User: Which surface of the target does this antibody Fv cover? The target is a cyclophilin-like domain-containing protein from Bacillota, possibly just one domain of it.

Target: MENNMDESMPEESAAIRMTIENIPVRITWEDNESVTALRELARKEPIQIHMSMYGGFEQVGPIGTSLPRDDAETTTSAGDIVLYSGNQLVVFYGSNSWAYTRLGRITDKTKEDLSELLGNGDVTITIQTD

Starting Fv: VH: QVQLVQSGAEVKKPGSSVKVSCKASGGSITDFFVSWVRQAPGQGLEYLGYIMAKANDTNYNEKFKGRVTITADKSTSTAYMELSSLRSEDTAVYYCARQKMGREPGLGGFDVWGQGTMVTVSS VL: DVVMTQSPLSLPVTLGQPASISCRSSQSLLFVNGINVLNWFQQRPGQSPRRLIYKASYRASGVPDRFSGSGSGTDFTLKISRVEAEDVGVYYCMQNLKLPFTFGQGTKLEIK

Predicted starting complex, target first:
Amino acid sequence: MENNMDESMPEESAAIRMTIENIPVRITWEDNESVTALRELARKEPIQIHMSMYGGFEQVGPIGTSLPRDDAETTTSAGDIVLYSGNQLVVFYGSNSWAYTRLGRITDKTKEDLSELLGNGDVTITIQTD
Amino acid sequence: QVQLVQSGAEVKKPGSSVKVSCKASGGSITDFFVSWVRQAPGQGLEYLGYIMAKANDTNYNEKFKGRVTITADKSTSTAYMELSSLRSEDTAVYYCARQKMGREPGLGGFDVWGQGTMVTVSS
Amino acid sequence: DVVMTQSPLSLPVTLGQPASISCRSSQSLLFVNGINVLNWFQQRPGQSPRRLIYKASYRASGVPDRFSGSGSGTDFTLKISRVEAEDVGVYYCMQNLKLPFTFGQGTKLEIK
């Protein structure tokens, strides 16, 4: 049975892209229901989130709707992307320990890069599919 | 219930290094951030940096330009602050302080302080 | 860096009278959920700092109710309704929203 590349099929694996201000970042996304739901939301229209700095280690902002969640006690590090309380995106440039659902991790930035991008003022993050 | 107990006073020469310890009791340093703050004689408070021991994550005030190193030993529940290339203006009382982990902003600001460690830098 | 500016820097007060200390930040300390990330500390002579107020207006455990904090955004006030002899010391505001965390210059409270 040929499982070939019918290009007319919906993009079940369409890449999710994130920009911080206007800087794109490369992300390894989790394979879970939360990310699946995020991808579908972003496929319909780009998600723009006005973030707020907190504590010297994270940016947090509302996604605009609730996503499926599977929270666990999670210790984060710079580059981690998590879902807080089902409805807030959190992007780390430091560490915290709290109940989160993991969404992914930024892989093309150092902690120093992330501190520069996320630690100097509230940012706008855009999430979209190709 | 958490207490922070620091090492004793030190007298150092310019150009040398000092390492101050901060031992937590009544709790583990893996449960909170340990921050370091100093106060020169008759002066105000100045933030140096922190360690989040659970993740071995640190952040330093850029003013110190790589002279400060903060570490932790989880097995002894002790944080350390090392300041190198000492100058006379580094003479100060050095404090460690707890910042709680958590989601609620502002809850965790330095609610527990060590007793302070006097570091005197003189020739 | 977020600059924290206190006023006055020296505050002589008659025992039993009120005292008021101002703290202004160069940037808003208001977080997205309406919480101001501003703390007040007391440092008695020869002692470590002690937290009095967090979130601009919440008293820390064990702090007498004669201490109160107020304000939002960039302007904050610490009040002592009736100054007692044990209140002598230096008072600092601090923000822990943005790194590096920064303190005001301090306000030295004295009994005149």

Model: It covers several strands and their loops, chiefly Ser52 to Val60 and Gly94 to Trp98, along with Glu73, Tyr84 and the helix residue Lys111. Binder residues are marked HC for heavy chain or LC for light chain, and unmarked residues are the target's. Numbering runs sequentially along each chain. Structures and effects alike come from computational assessment of the interface, not from experiment. Each design is compared with the template, the best design so far.

User: What does HC Glu104Met do?

Model: This CDR-H3 glutamate only grazes Tyr54. The design scores level with the template and is not kept. Methionine finds no lasting partner, so one marginal side chain probably just replaces another.

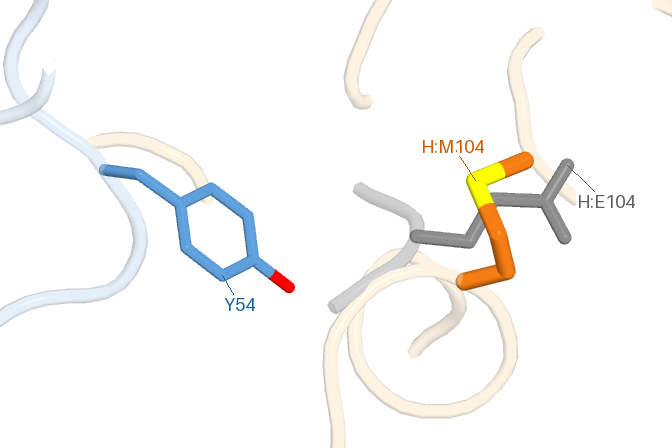
HC Glu104Met near Tyr54, with the old side chain gray, the new one orange and target residues blue. In every panel, a dashed line is a polar contact in that particular model; the text follows the consensus of the predictions, so the two can differ.

User: And HC Arg103Thr, next door?

Model: The arginine forms a salt bridge with Glu58 and rests against Val60, Tyr84 and Trp98. The change is predicted to boost binding greatly, and this design becomes the template. Threonine nestles against Glu58, Val60 and Tyr84 and hydrogen-bonds to Tyr100, while the LC gains contacts from Ser52 to Tyr54. Arginine may fit this partly hydrophobic site poorly despite its favorable charge.

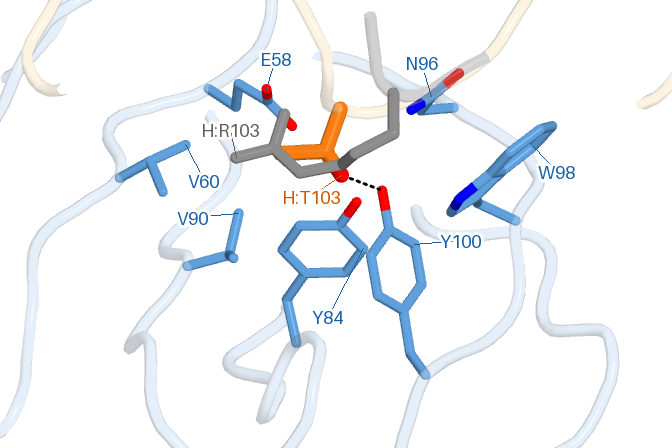
HC Arg103Thr among Glu58, Val60, Tyr84, Trp98 and Tyr100.

User: How does HC Met52Phe fare?

Model: This CDR-H2 methionine lies along Ser95, Asn96 and Ser97. The design scores far below the template. Phenylalanine touches the same residues, so the contacts do not explain the drop; perhaps a rigid ring adapts poorly to this polar stretch.

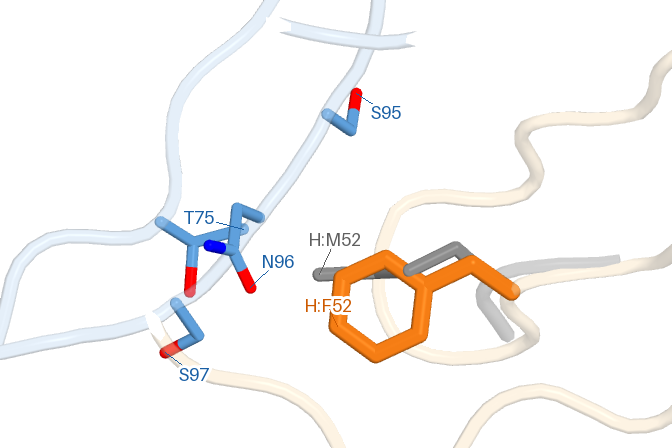
HC Met52Phe beside Thr75, Ser95, Asn96 and Ser97.

User: What about HC Thr103Ser with LC Asn33Asp?

Model: The threonine contacts Glu58, Val60, Tyr84 and Tyr100, while the CDR-L1 asparagine has no stable partner. Predicted binding is essentially unchanged, and the template stays. Serine merely brushes Trp98, and aspartate remains unengaged. A new hydrogen bond from the HC Gly106 backbone to Tyr54 may help offset the lost packing.

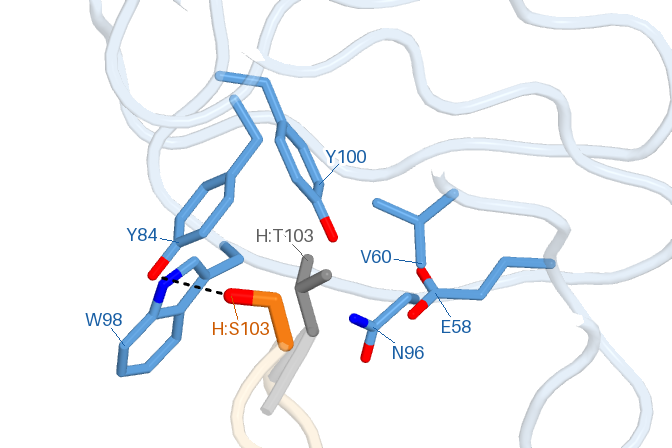
HC Thr103Ser with Glu58, Val60, Tyr84, Trp98 and Tyr100.

User: And HC Met52Thr together with HC Met101Phe?

Model: HC Met52 spans Ser95 to Ser97, and HC Met101 in CDR-H3 leans on Ser97. The pair scores about even with the template and is set aside. Threonine touches only Ser95 but hydrogen-bonds to it, and phenylalanine keeps the Ser97 contact. The polar bond plausibly compensates for the shorter reach.

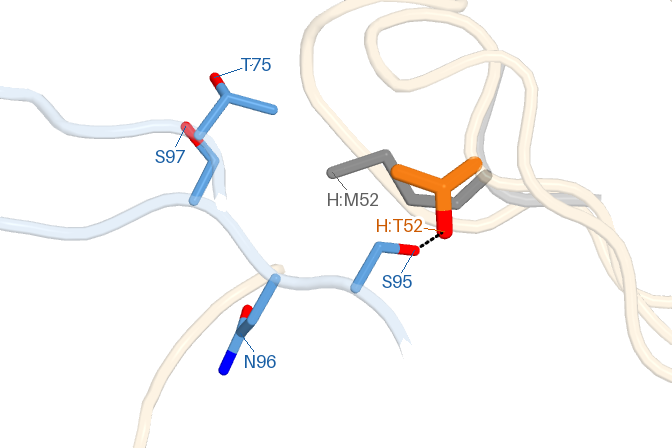
HC Met52Thr near Thr75, Ser95, Asn96 and Ser97.

User: What happens with HC Ala55Leu and LC Leu97Phe?

Model: The CDR-H2 alanine skims Thr75, Thr76 and Ser95. The CDR-L3 leucine sits against Met53 and Tyr54, its backbone hydrogen-bonded to that of Gly55. Together the changes are predicted to impair binding severely. The new leucine meets Thr75, while phenylalanine keeps Tyr54 and Gly55 but loses Met53. The salt bridge from HC Lys54 to Glu73 and the backbone bond from HC Thr58 to Lys111 also disappear. Added bulk may shift the binder, though neither change can be blamed alone.

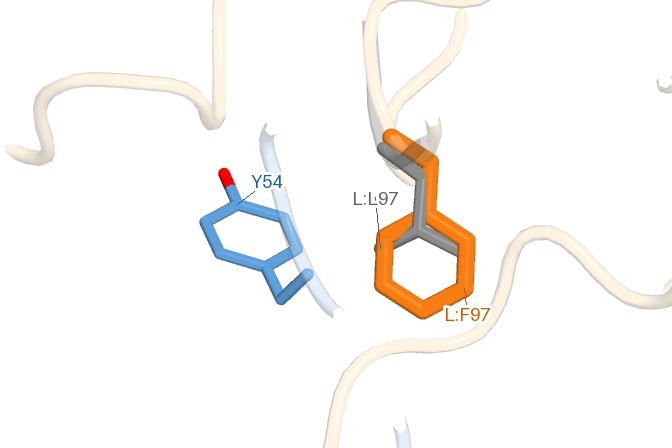
LC Leu97Phe beside Tyr54, with the old binder overlaid on the new pose.

User: What does HC Lys54Glu do?

Model: This CDR-H2 lysine pairs with Glu73. Reversing its charge is predicted to diminish binding sharply. Glutamate hardly reaches Thr75, the salt bridge is gone, and some LC contacts from Ser52 to Tyr54 fall away. The likely cause is that attraction to Glu73 turns into repulsion.

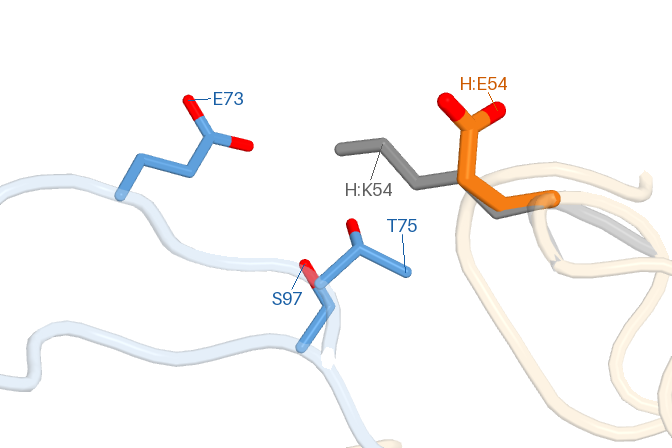
HC Lys54Glu with Glu73, Thr75 and Ser97.

User: How about HC Glu104Phe plus LC Leu99Val?

Model: The glutamate has only a glancing contact with Tyr54, and the CDR-L3 leucine covers Gly56. This design scores above the template, and both changes carry forward. Phenylalanine settles against Tyr84 and Gln88, while valine still covers Gly56. HC Tyr50 gains a hydrogen bond to the Gly55 backbone and HC Gln99 one to Tyr54, though backbone bonds to Ser52 and Lys111 are lost. The ring may help by reaching a surface that glutamate and methionine miss, but its effect is not isolated.

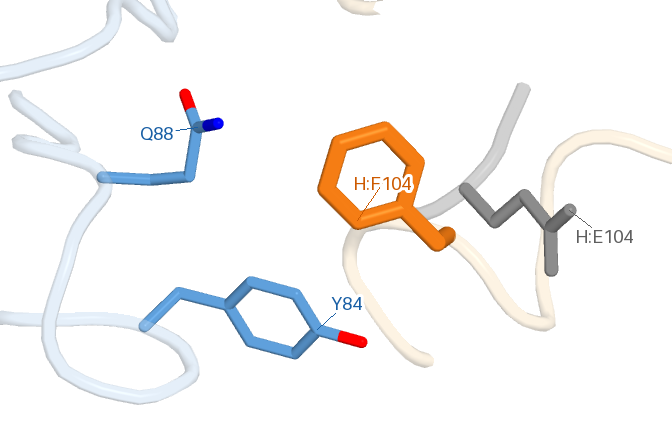
HC Glu104Phe beside Tyr84 and Gln88.

User: And HC Thr103Met with LC Val32Trp?

Model: Here the threonine hydrogen-bonds to Glu58 and Tyr100 and touches Val60 and Tyr84; the CDR-L1 valine also touches Val60. The design scores about the same, so neither change is kept. Methionine turns to Trp98, while tryptophan spreads over Ser52, Gly61, Pro62 and Gln88 and bonds to Ser52 through its backbone. A gain at one position may mask a loss at the other.

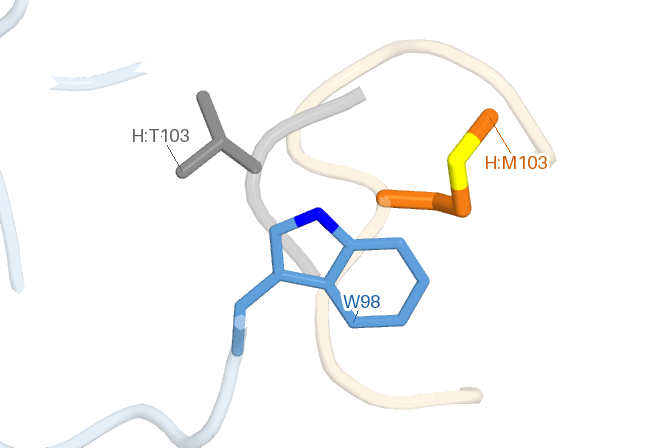
HC Thr103Met near Trp98, with the old binder overlaid on the new pose.

User: What does HC Met101Phe do alone?

Model: The methionine rests on Ser97. Predicted binding holds steady, and the template stands. Phenylalanine makes the same contact, which suggests that its ring finds nothing extra to grip.

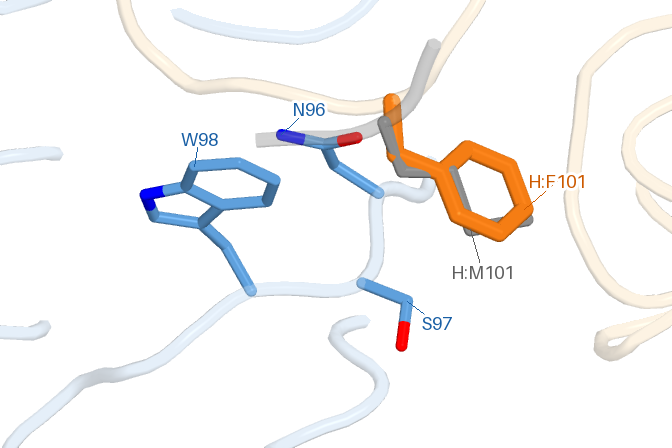
HC Met101Phe alongside Asn96, Ser97 and Trp98.

User: What about HC Lys54Arg?

Model: The lysine bridges to Glu73 and lies against Thr75. Arginine scores on a par with it and is not adopted. It preserves both contacts and adds a hydrogen bond to Ser97, while HC Thr103 loses touch with Tyr84. Given the glutamate result, positive charge seems to matter more than which side chain supplies it.

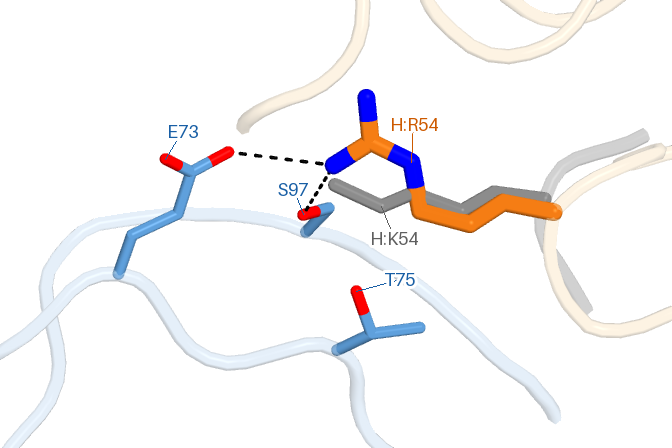
HC Lys54Arg with Glu73, Thr75 and Ser97.

User: How does HC Met52Phe fare on the current template?

Model: The methionine still runs along Ser95 to Ser97. The change is again predicted to impair binding, plainly though less severely. The ring keeps those contacts, but HC Phe33 leaves Asn96 and HC Gln99 loses its bond to Tyr54. Its bulk may disturb the surrounding fit.

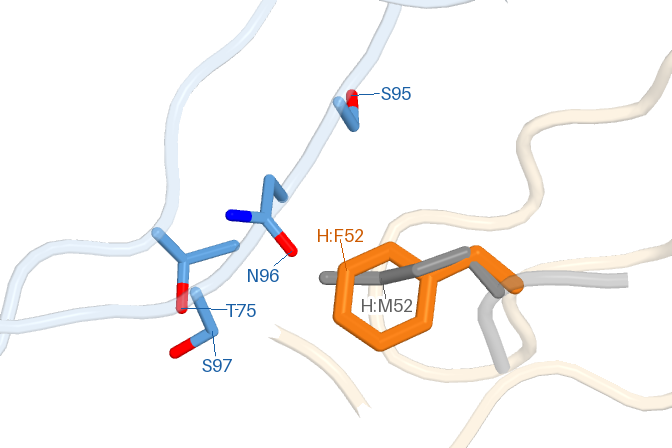
HC Met52Phe near Thr75, Ser95, Asn96 and Ser97.

User: And HC Gly106Phe?

Model: This CDR-H3 glycine hydrogen-bonds to Tyr54 through its backbone. The design ties with the template, which stays. Phenylalanine gives up that bond and leans on Trp98, apparently an even trade.

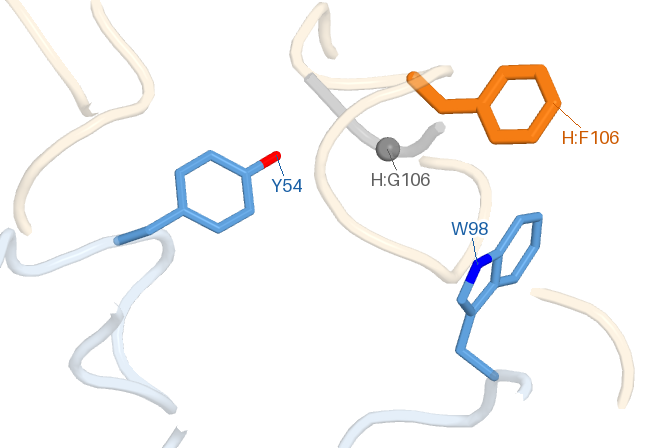
HC Gly106Phe with Tyr54 and Trp98.

User: What does HC Pro105Glu do?

Model: The proline, also in CDR-H3, sits against Trp98. The change is predicted to improve binding and joins the template. Glutamate retains Trp98, lies against Tyr84 and hydrogen-bonds to it, and HC Phe104 now reaches Val60. Its methylene groups probably preserve the packing while its carboxylate accepts a bond from the tyrosine hydroxyl.

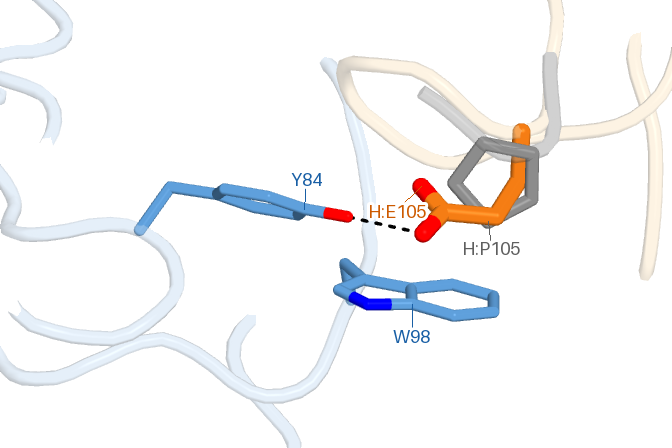
HC Pro105Glu beside Tyr84 and Trp98.

User: How about HC Met52Asn with HC Gly102Ile?

Model: The methionine covers Ser95 to Ser97, and the backbone of the CDR-H3 glycine hydrogen-bonds to Asn96. This pair scores far below the template. Asparagine makes only a hydrogen bond to Ser95, and isoleucine meets Trp98 but forfeits the Asn96 bond. HC Thr103 also loses Val60. A branched side chain in place of glycine may distort the loop, but either change could be responsible.

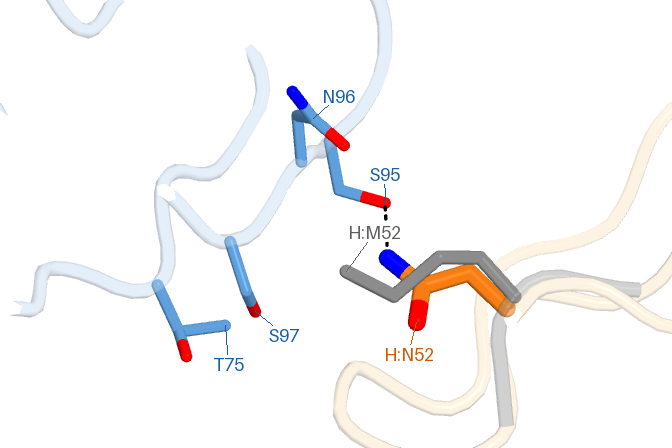
HC Met52Asn near Thr75, Ser95, Asn96 and Ser97.

User: And LC Val99Thr?

Model: The valine rests on Gly56. No real shift in binding is predicted, so valine stays. The similarly shaped threonine just skims Gly55 and Gly56, and LC Asn96 gains a hydrogen bond to Tyr54. The position appears fairly tolerant.

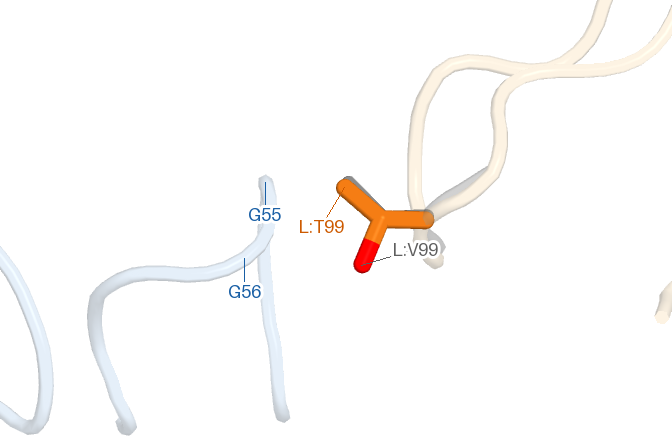
LC Val99Thr beside Gly55 and Gly56.

User: What happens with HC Thr103Val?

Model: The threonine hydrogen-bonds to Glu58 and Tyr100 and fits against Val60 and Tyr84. Valine is predicted to diminish binding and is not kept. It touches Val60, Tyr84 and Tyr100 but makes neither bond, and HC Phe104 slips off Val60. Since valine swaps a hydroxyl for a methyl of similar size, the lost polar bonds are the likely cost.

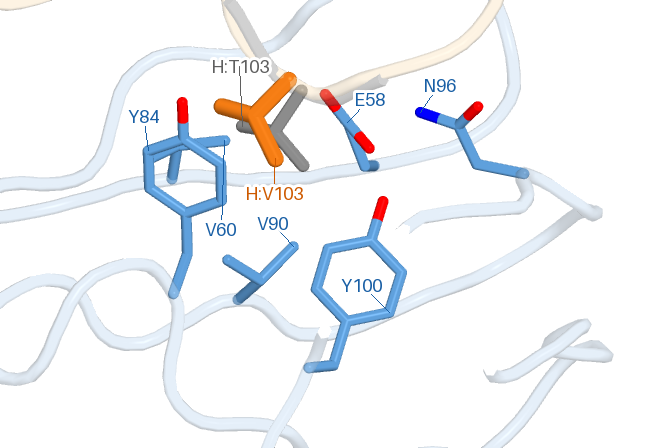
HC Thr103Val among Glu58, Val60, Tyr84 and Tyr100.

User: Which design ranks highest overall?

Model: The one carrying HC Arg103Thr, HC Glu104Phe, HC Pro105Glu and LC Leu99Val. It scores far above the start, and its interface is predicted with confidence.

Its sequence: VH: QVQLVQSGAEVKKPGSSVKVSCKASGGSITDFFVSWVRQAPGQGLEYLGYIMAKANDTNYNEKFKGRVTITADKSTSTAYMELSSLRSEDTAVYYCARQKMGTFEGLGGFDVWGQGTMVTVSS VL: DVVMTQSPLSLPVTLGQPASISCRSSQSLLFVNGINVLNWFQQRPGQSPRRLIYKASYRASGVPDRFSGSGSGTDFTLKISRVEAEDVGVYYCMQNLKVPFTFGQGTKLEIK

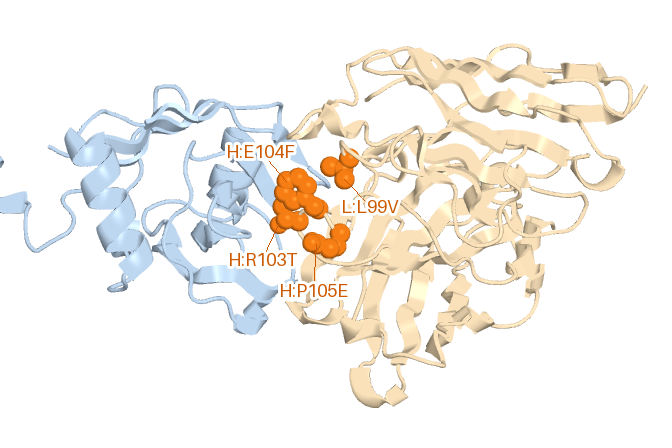
The whole final complex, with the target pale blue, the binder pale orange and side chains that differ from the start as orange spheres.

User: So what does this target want from a binder?

Model: The predictions favor a CDR-H3 that combines packing with hydrogen bonds around Glu58, Val60, Tyr84 and Tyr100. At HC 103 they prefer a compact, polar threonine to arginine or valine; serine and methionine keep pace, but each appears only alongside another change. They also favor glutamate at HC 105 facing Tyr84 and, less certainly, an aromatic ring at HC 104.

In CDR-H2, they favor a positive charge at HC 54 opposite Glu73 and a flexible methionine at HC 52, where threonine may also serve. HC Asp57 pairs with Lys111, HC Phe33 and HC Tyr50 cover Phe57, and LC Phe31 and CDR-L3 line Ser52 to Gly56, though most of these are never varied.

The predictions argue against a negative charge at HC 54 and phenylalanine at HC 52. They also disfavor enlarging HC 55 and LC 97 together, and combining asparagine at HC 52 with isoleucine in place of HC Gly102.